The target is a Roadblock/LAMTOR2 domain-containing protein from Flavobacteriaceae.

Target sequence: MQLFFKQFGEDLKKNIPGFIAVTITEVRTGIVYYSQSEDPNYDSELSSSFCVEIVRAKMNSIIATNLKYQKIDTIIINLTSQIHLIDVSDNGKYFIYLTLNDNKNFNLGITKLRLNRYKQEIKLVQQKKK

Starting antibody Fv, numbered sequentially along each chain: VH: QVQLQQSRAELARPGASVKMSCKASGYFENDQKIQWVKQRPGQALEWIGYIDLEQGYTKNNQKFKDKATLTADKSSSTAYMQLSSLTSDDSAVYYCARRNLGTMYWGQGTTLTVSS VL: DIVLTQSPAILSVTPGDSVSLSCRASQSVYRFLHWYQQRSHESPRLLITYKDTRASGIPSRFSGNGSGTDFTLNINSVETEDFGMYFCQQRFKPPYTFGGGTKLEIK

All structures and binding outcomes here are predictions from modeled interfaces, not measurements.

## Trial 1: heavy-chain 29

Mutating heavy-chain glutamate 29 to serine, in CDR-H1, improves predicted binding. The glutamate only grazes target Phe5, while the serine lies lightly against Gln2, Phe5, Tyr33 and Tyr34. A small, uncharged side chain probably suits this largely aromatic patch better than a carboxylate, which is costly to shield from water. The mutation is kept.

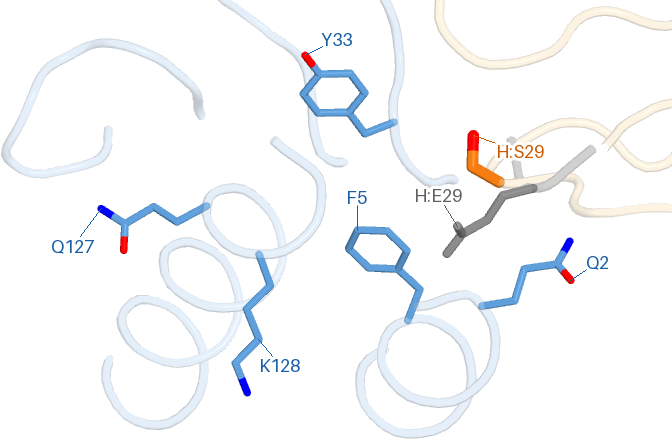
Heavy-chain glutamate 29 (gray) to serine (orange), with target Gln2, Phe5 and Tyr33 among the residues in blue. Only one of the repeated predictions is pictured each time, with dashes for its possible hydrogen bonds; the description keeps to bonds found in a majority of the models.

## Trial 2: heavy-chain 101, light-chain 30

With heavy-chain leucine 101 to glycine and light-chain tyrosine 30 to phenylalanine, computed binding goes up. In CDR-H3, the leucine rests against target Tyr33 and Lys129, whereas the glycine just brushes Ile31 and Tyr33. Either ring at light-chain 30, in CDR-L1, meets target Phe50. Heavy-chain Arg99 gains a hydrogen bond to the target's Val32 backbone, so losing bulk may let CDR-H3 settle closer. This trial cannot separate the mutations, and both carry forward.

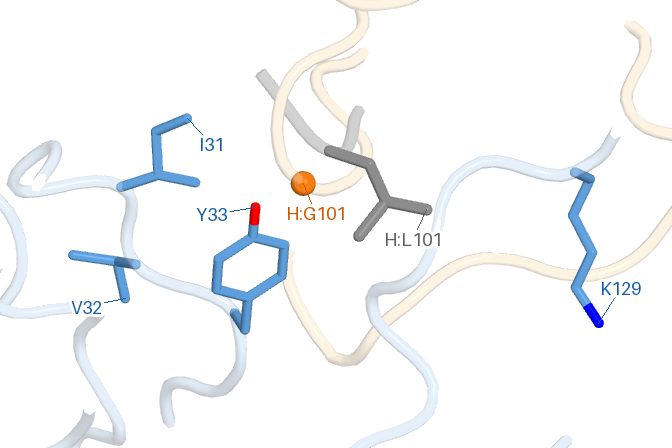
Heavy-chain leucine 101 to glycine, with target Ile31, Val32, Tyr33 and Lys129.

## Trial 3: heavy-chain 55 and 102

Heavy-chain glutamine 55 to lysine, paired with heavy-chain glycine 102 to valine, greatly reduces predicted binding. Beforehand, Gln55 in CDR-H2 hydrogen-bonds to the target's Ser37 backbone, and Gly102 in CDR-H3 skims Ile31 and Tyr33. The variant cannot be placed reliably on the target, so its contacts are unknown. Losing the hydrogen bond or crowding CDR-H3 could be responsible. Neither mutation is kept.

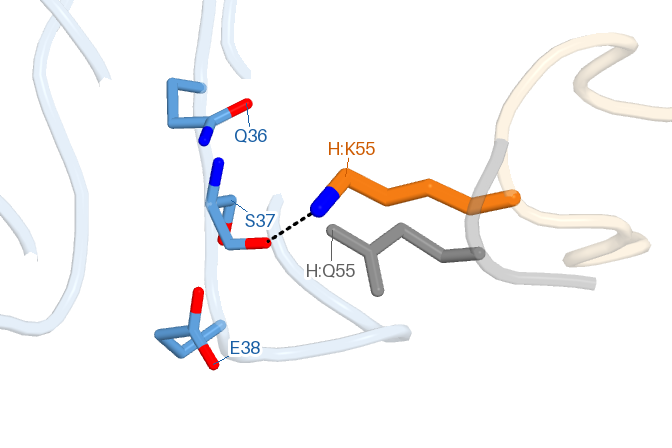
Heavy-chain glutamine 55 to lysine, with target Gln36, Ser37 and Glu38.

## Trial 4: light-chain 32

Changing light-chain phenylalanine 32 to leucine gives a design predicted to bind better. In CDR-L1, the ring lies against Leu46, Ser49 and Phe50 of a target helix; the leucine covers Glu45, Leu46 and Ser49. Light-chain Phe30 now also reaches Ser49 and Glu53, and light-chain Arg91 forms a salt bridge with Glu45. The smaller hydrophobic side chain seems to let its neighbors approach the helix. Leu32 joins the best design so far.

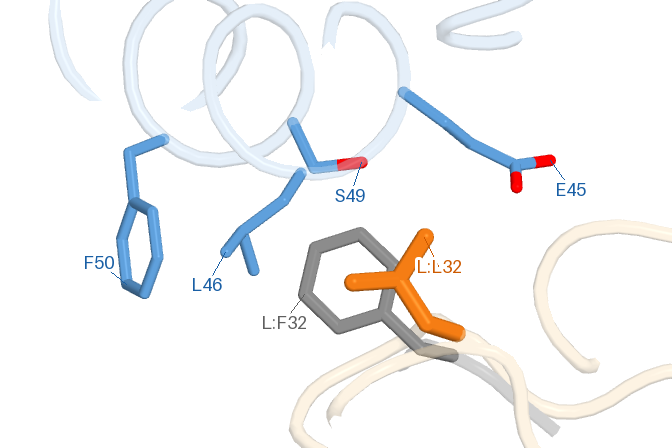
Light-chain phenylalanine 32 to leucine, with target Glu45, Leu46, Ser49 and Phe50.

## Trial 5: light-chain 30

Light-chain phenylalanine 30 to glycine leaves predicted binding essentially unchanged. The ring touches target Ser49, Phe50 and Glu53, while the glycine makes no lasting contact. The contacts do not explain why this loss is tolerated, but it suggests that a side chain can touch the target without adding much. Phe30 stays.

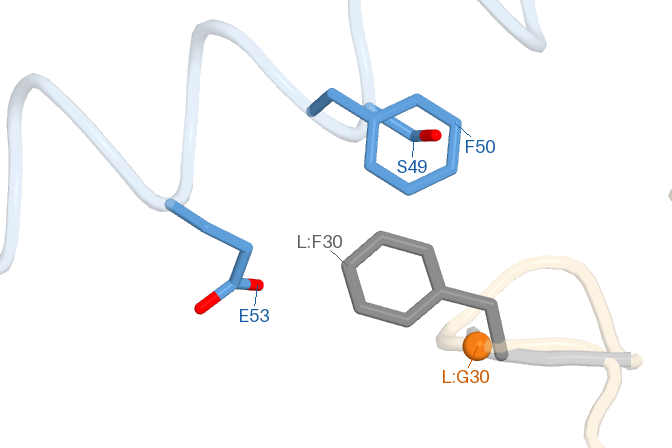
Light-chain phenylalanine 30 to glycine, with target Ser49, Phe50 and Glu53.

## Trial 6: heavy-chain 30

Computed binding holds about steady when heavy-chain asparagine 30 is mutated to tyrosine. In the best design so far, this CDR-H1 asparagine only brushes target Ser35, whereas the tyrosine settles against Tyr33. The added aromatic contact brings no evident gain, perhaps because accommodating the ring offsets it. Asn30 is retained.

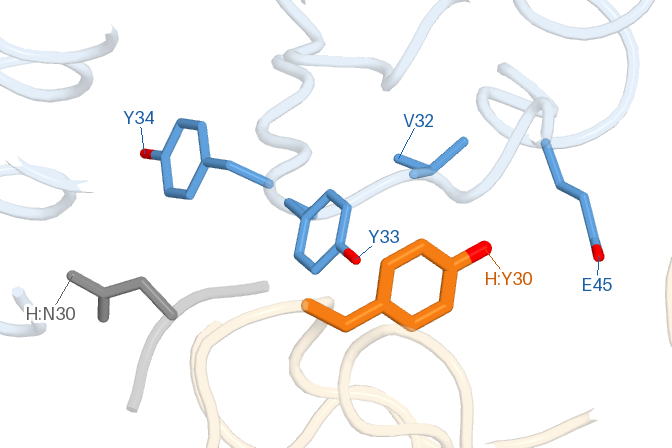
Heavy-chain asparagine 30 to tyrosine, with target Val32, Tyr33, Tyr34 and Glu45, the old binder overlaid on the new pose.

## Trial 7: heavy-chain 57, light-chain 91

A variant with heavy-chain tyrosine 57 to valine and light-chain arginine 91 to serine is expected to be a weaker binder. The valine in CDR-H2 still meets target Pro40, as the tyrosine does. In CDR-L3, the arginine's salt bridge to target Glu45 becomes a hydrogen bond from serine. Light-chain Phe30 also loses Glu53, and light-chain Tyr96 loses its hydrogen bond to Asp43. Weaker pairing with the target's acidic residues is a plausible cause, though the smaller valine may contribute. Both mutations are dropped.

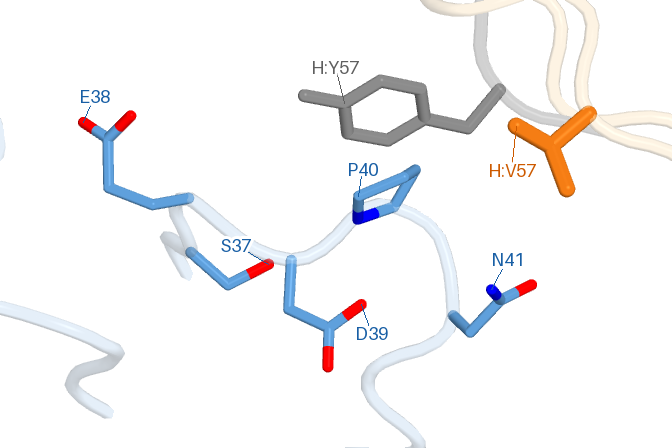
Heavy-chain tyrosine 57 to valine, with the target segment from Ser37 to Asn41, including Pro40.

## Trial 8: light-chain 50 and 92

Predicted binding is reduced by light-chain tyrosine 50 to valine together with light-chain phenylalanine 92 to isoleucine. Tyr50 in CDR-L2 lies against target Gly30, Ile31 and Glu45 and hydrogen-bonds to Glu45. Valine, shorter and without a hydroxyl, only grazes Thr29 and Glu45. Both residues at 92, in CDR-L3, contact target Leu46, while light-chain Arg31 loses a hydrogen bond to the Thr29 backbone. The contacts point toward position 50, without isolating it. The best design so far stands.

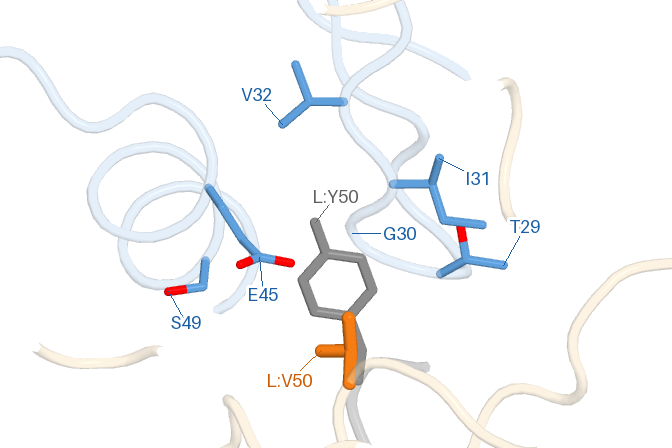
Light-chain tyrosine 50 to valine, with target residues including Thr29, Gly30, Ile31 and Glu45.

## Trial 9: heavy-chain 55, light-chain 53

Combining heavy-chain glutamine 55 to phenylalanine with light-chain threonine 53 to valine improves predicted binding. Position 55 trades its hydrogen bond to the target's Ser37 backbone for packing against Glu38 and Pro40; proline is a common partner for aromatic rings. In CDR-L2, valine replaces the threonine hydroxyl with a methyl, keeping target Thr29 and adding Ile31.

Heavy-chain Ser29 also gains hydrogen bonds to the target backbone at Tyr33 and Ser35, and heavy-chain Lys33 gains one at Tyr42. Better nonpolar packing at either site could underlie the gain. Both mutations carry forward.

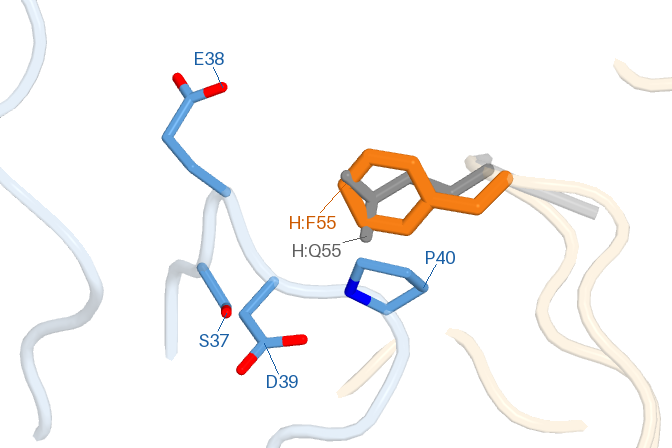
Heavy-chain glutamine 55 to phenylalanine, with target Ser37, Glu38, Asp39 and Pro40, the old binder overlaid on the new pose.

## Trial 10: heavy-chain 27, light-chain 32

With heavy-chain tyrosine 27 to aspartate and light-chain leucine 32 to tyrosine, computed binding goes down sharply. Tyr27 in CDR-H1 lightly touches target Gln2, Phe5 and Tyr34, and Leu32 sits against Glu45 and Leu46. No dependable bound structure emerges for the variant. Aspartate may put a charge beside aromatic residues, and tyrosine may restore the bulk removed in trial 4. Neither is adopted.

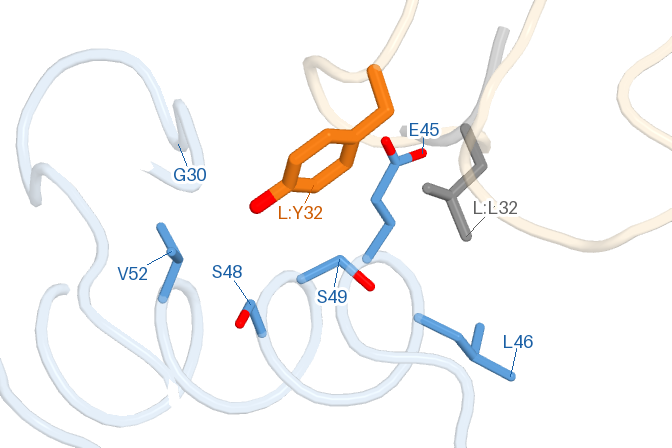
Light-chain leucine 32 to tyrosine, with target residues including Glu45, Leu46 and Ser49.

## Trial 11: light-chain 30

After light-chain phenylalanine 30 to leucine, the design is predicted to bind worse. The leucine keeps target Phe50 and adds Ser49, and light-chain Leu32 also reaches Ser49. Heavy-chain Arg99 gains a hydrogen bond to the target's Val32 backbone, but heavy-chain Ser29, Asn30 and Lys33 lose theirs to Ser35, Val32 and Tyr42, respectively. Since glycine is tolerated here in trial 5, a shift of the whole Fv seems a likelier cause than the missing ring. Phe30 remains.

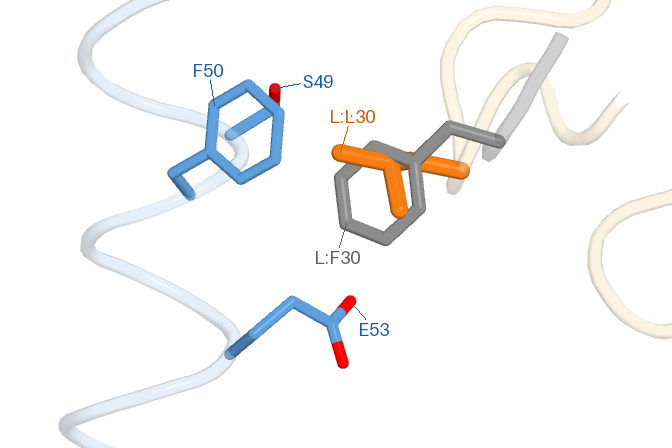
Light-chain phenylalanine 30 to leucine, with target Ser49, Phe50 and Glu53.

## Trial 12: light-chain 30

Light-chain phenylalanine 30 to tyrosine, a return to the starting residue, makes no clear difference to predicted binding. Both rings rest on target Phe50, so the hydroxyl appears unimportant. This suggests that heavy-chain Gly101 accounts for the gain in trial 2, although the surrounding design has since changed. The reversion is not kept.

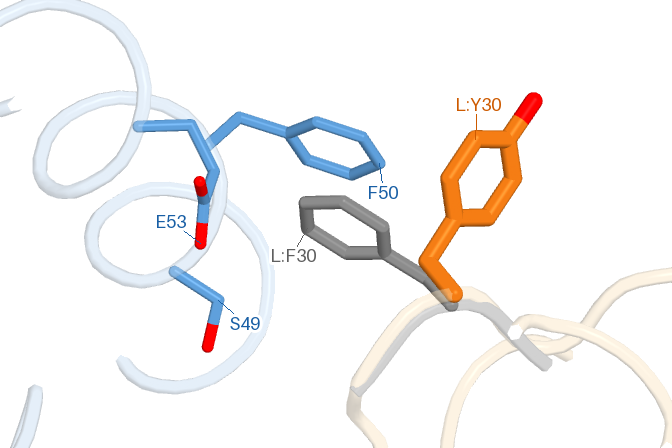
Light-chain phenylalanine 30 to tyrosine, with target Ser49, Phe50 and Glu53.

## Trial 13: heavy-chain 102

Mutating heavy-chain glycine 102 to alanine leaves computed binding about level. The glycine skims target Ile31 and Tyr33, and the alanine makes firmer contact with Ile31. There is apparently room for a methyl group, but little to gain from it. Gly102 stays.

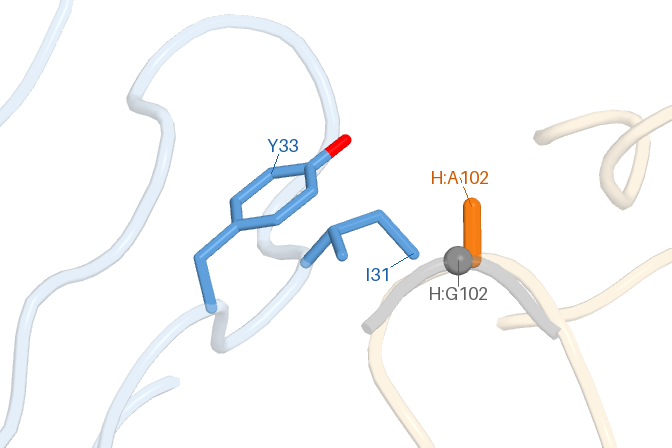
Heavy-chain glycine 102 to alanine, with target Ile31 and Tyr33.

## Trial 14: light-chain 32

With light-chain leucine 32 to isoleucine, predicted binding is effectively unchanged. Isoleucine keeps target Glu45 and Leu46 and adds Ser49, while light-chain Arg91 gains packing against Glu45. The site seems to prefer a medium aliphatic side chain to a ring, with little regard for where it branches. Leu32 is retained.

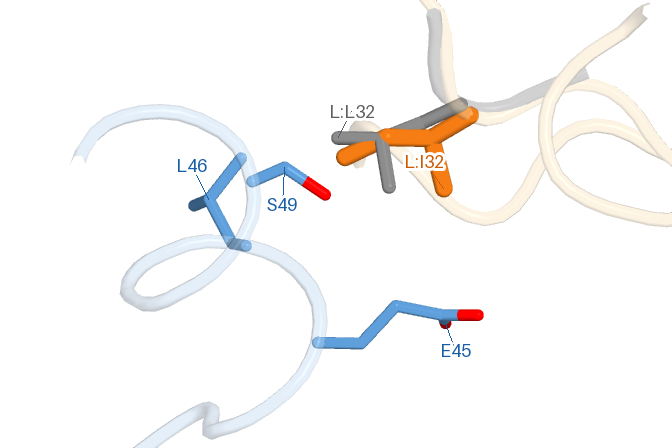
Light-chain leucine 32 to isoleucine, with target Glu45, Leu46 and Ser49.

## Trial 15: heavy-chain 33 and 52

Heavy-chain lysine 33 to arginine plus heavy-chain aspartate 52 to asparagine yields a design expected to be a stronger binder. In CDR-H1, the lysine's hydrogen bond to the target's Tyr42 backbone gives way to an arginine salt bridge with Asp43. In CDR-H2, the aspartate hardly reaches target Pro40, but asparagine, whose amide can donate a hydrogen bond, engages that residue's backbone. The backbone of heavy-chain Asn30 also gains a hydrogen bond to target Ser44. Both mutations plausibly suit this acidic loop, and they are kept together, their separate effects unknown.

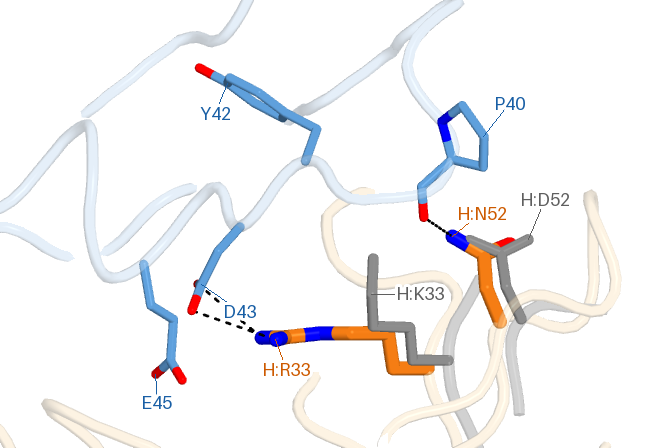
Heavy-chain lysine 33 to arginine and aspartate 52 to asparagine, with target Pro40, Tyr42, Asp43 and Glu45.

## Trial 16: heavy-chain 102, light-chain 96

Predicted binding is greatly reduced by heavy-chain glycine 102 to leucine alongside light-chain tyrosine 96 to glutamine. The leucine presses on target Ile31, which the glycine only brushes. In CDR-L3, Tyr96 hydrogen-bonds to target Asp43, whereas the glutamine finds no stable partner. Heavy-chain Phe55 also loses contact with target Ser37. Crowding at 102 would fit trials 3 and 13, but the lost Asp43 bond could matter as much. Both mutations are discarded.

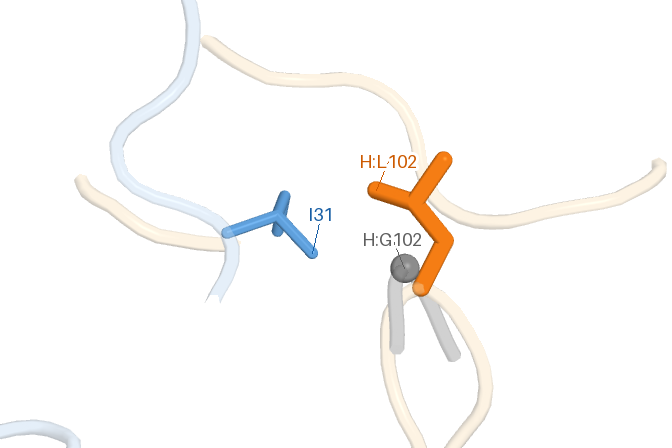
Heavy-chain glycine 102 to leucine, with target Ile31.

## The final design

The best design overall comes from trial 15. It carries heavy-chain Ser29, Arg33, Asn52, Phe55 and Gly101, and light-chain Phe30, Leu32 and Val53. It is predicted to bind far better than the starting Fv, with a confidently modeled interface.

Final sequence: VH: QVQLQQSRAELARPGASVKMSCKASGYFSNDQRIQWVKQRPGQALEWIGYINLEFGYTKNNQKFKDKATLTADKSSSTAYMQLSSLTSDDSAVYYCARRNGGTMYWGQGTTLTVSS VL: DIVLTQSPAILSVTPGDSVSLSCRASQSVFRLLHWYQQRSHESPRLLITYKDVRASGIPSRFSGNGSGTDFTLNINSVETEDFGMYFCQQRFKPPYTFGGGTKLEIK

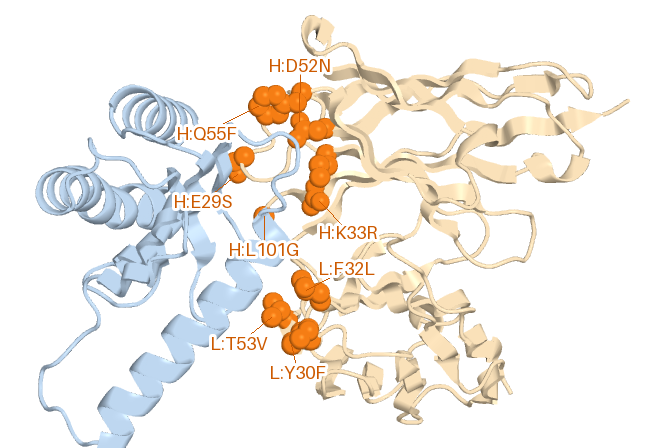
The final complex, with the target in pale blue, the binder in pale orange and side chains that differ from the start as orange spheres.

## What the predictions favor

The predictions favor positive charges and hydrogen-bond donors facing target Asp43 and Glu45. Heavy-chain Arg33 and light-chain Tyr96 engage Asp43, while heavy-chain Arg99 and light-chain Arg91 and Tyr50 engage Glu45. Farther along the helix, light-chain Arg31 pairs with target Glu53.

Along the target strand around Tyr33, they favor a small, neutral residue at heavy-chain 29, which joins heavy-chain Asn30 in bonding to the target backbone. Around target Pro40, the preferred combination is aromatic rings at heavy-chain 55 and 57 with a neutral amide at 52.

Nonpolar contacts appear best kept modest in size: leucine or isoleucine at light-chain 32 against target Leu46, and valine at light-chain 53 against Thr29 and Ile31. Nearby, CDR-H3 does well with glycine at 101 and glycine or alanine at 102. Light-chain 30, beside target Phe50, accepts either ring or glycine, though leucine lowers predicted binding.

The main things to avoid are an acidic residue at heavy-chain 29 and a ring at light-chain 32. On evidence from paired mutations only, the predictions also argue against aspartate at heavy-chain 27, anything larger than alanine at heavy-chain 102, and removing the side chains that hold target Asp43 and Glu45.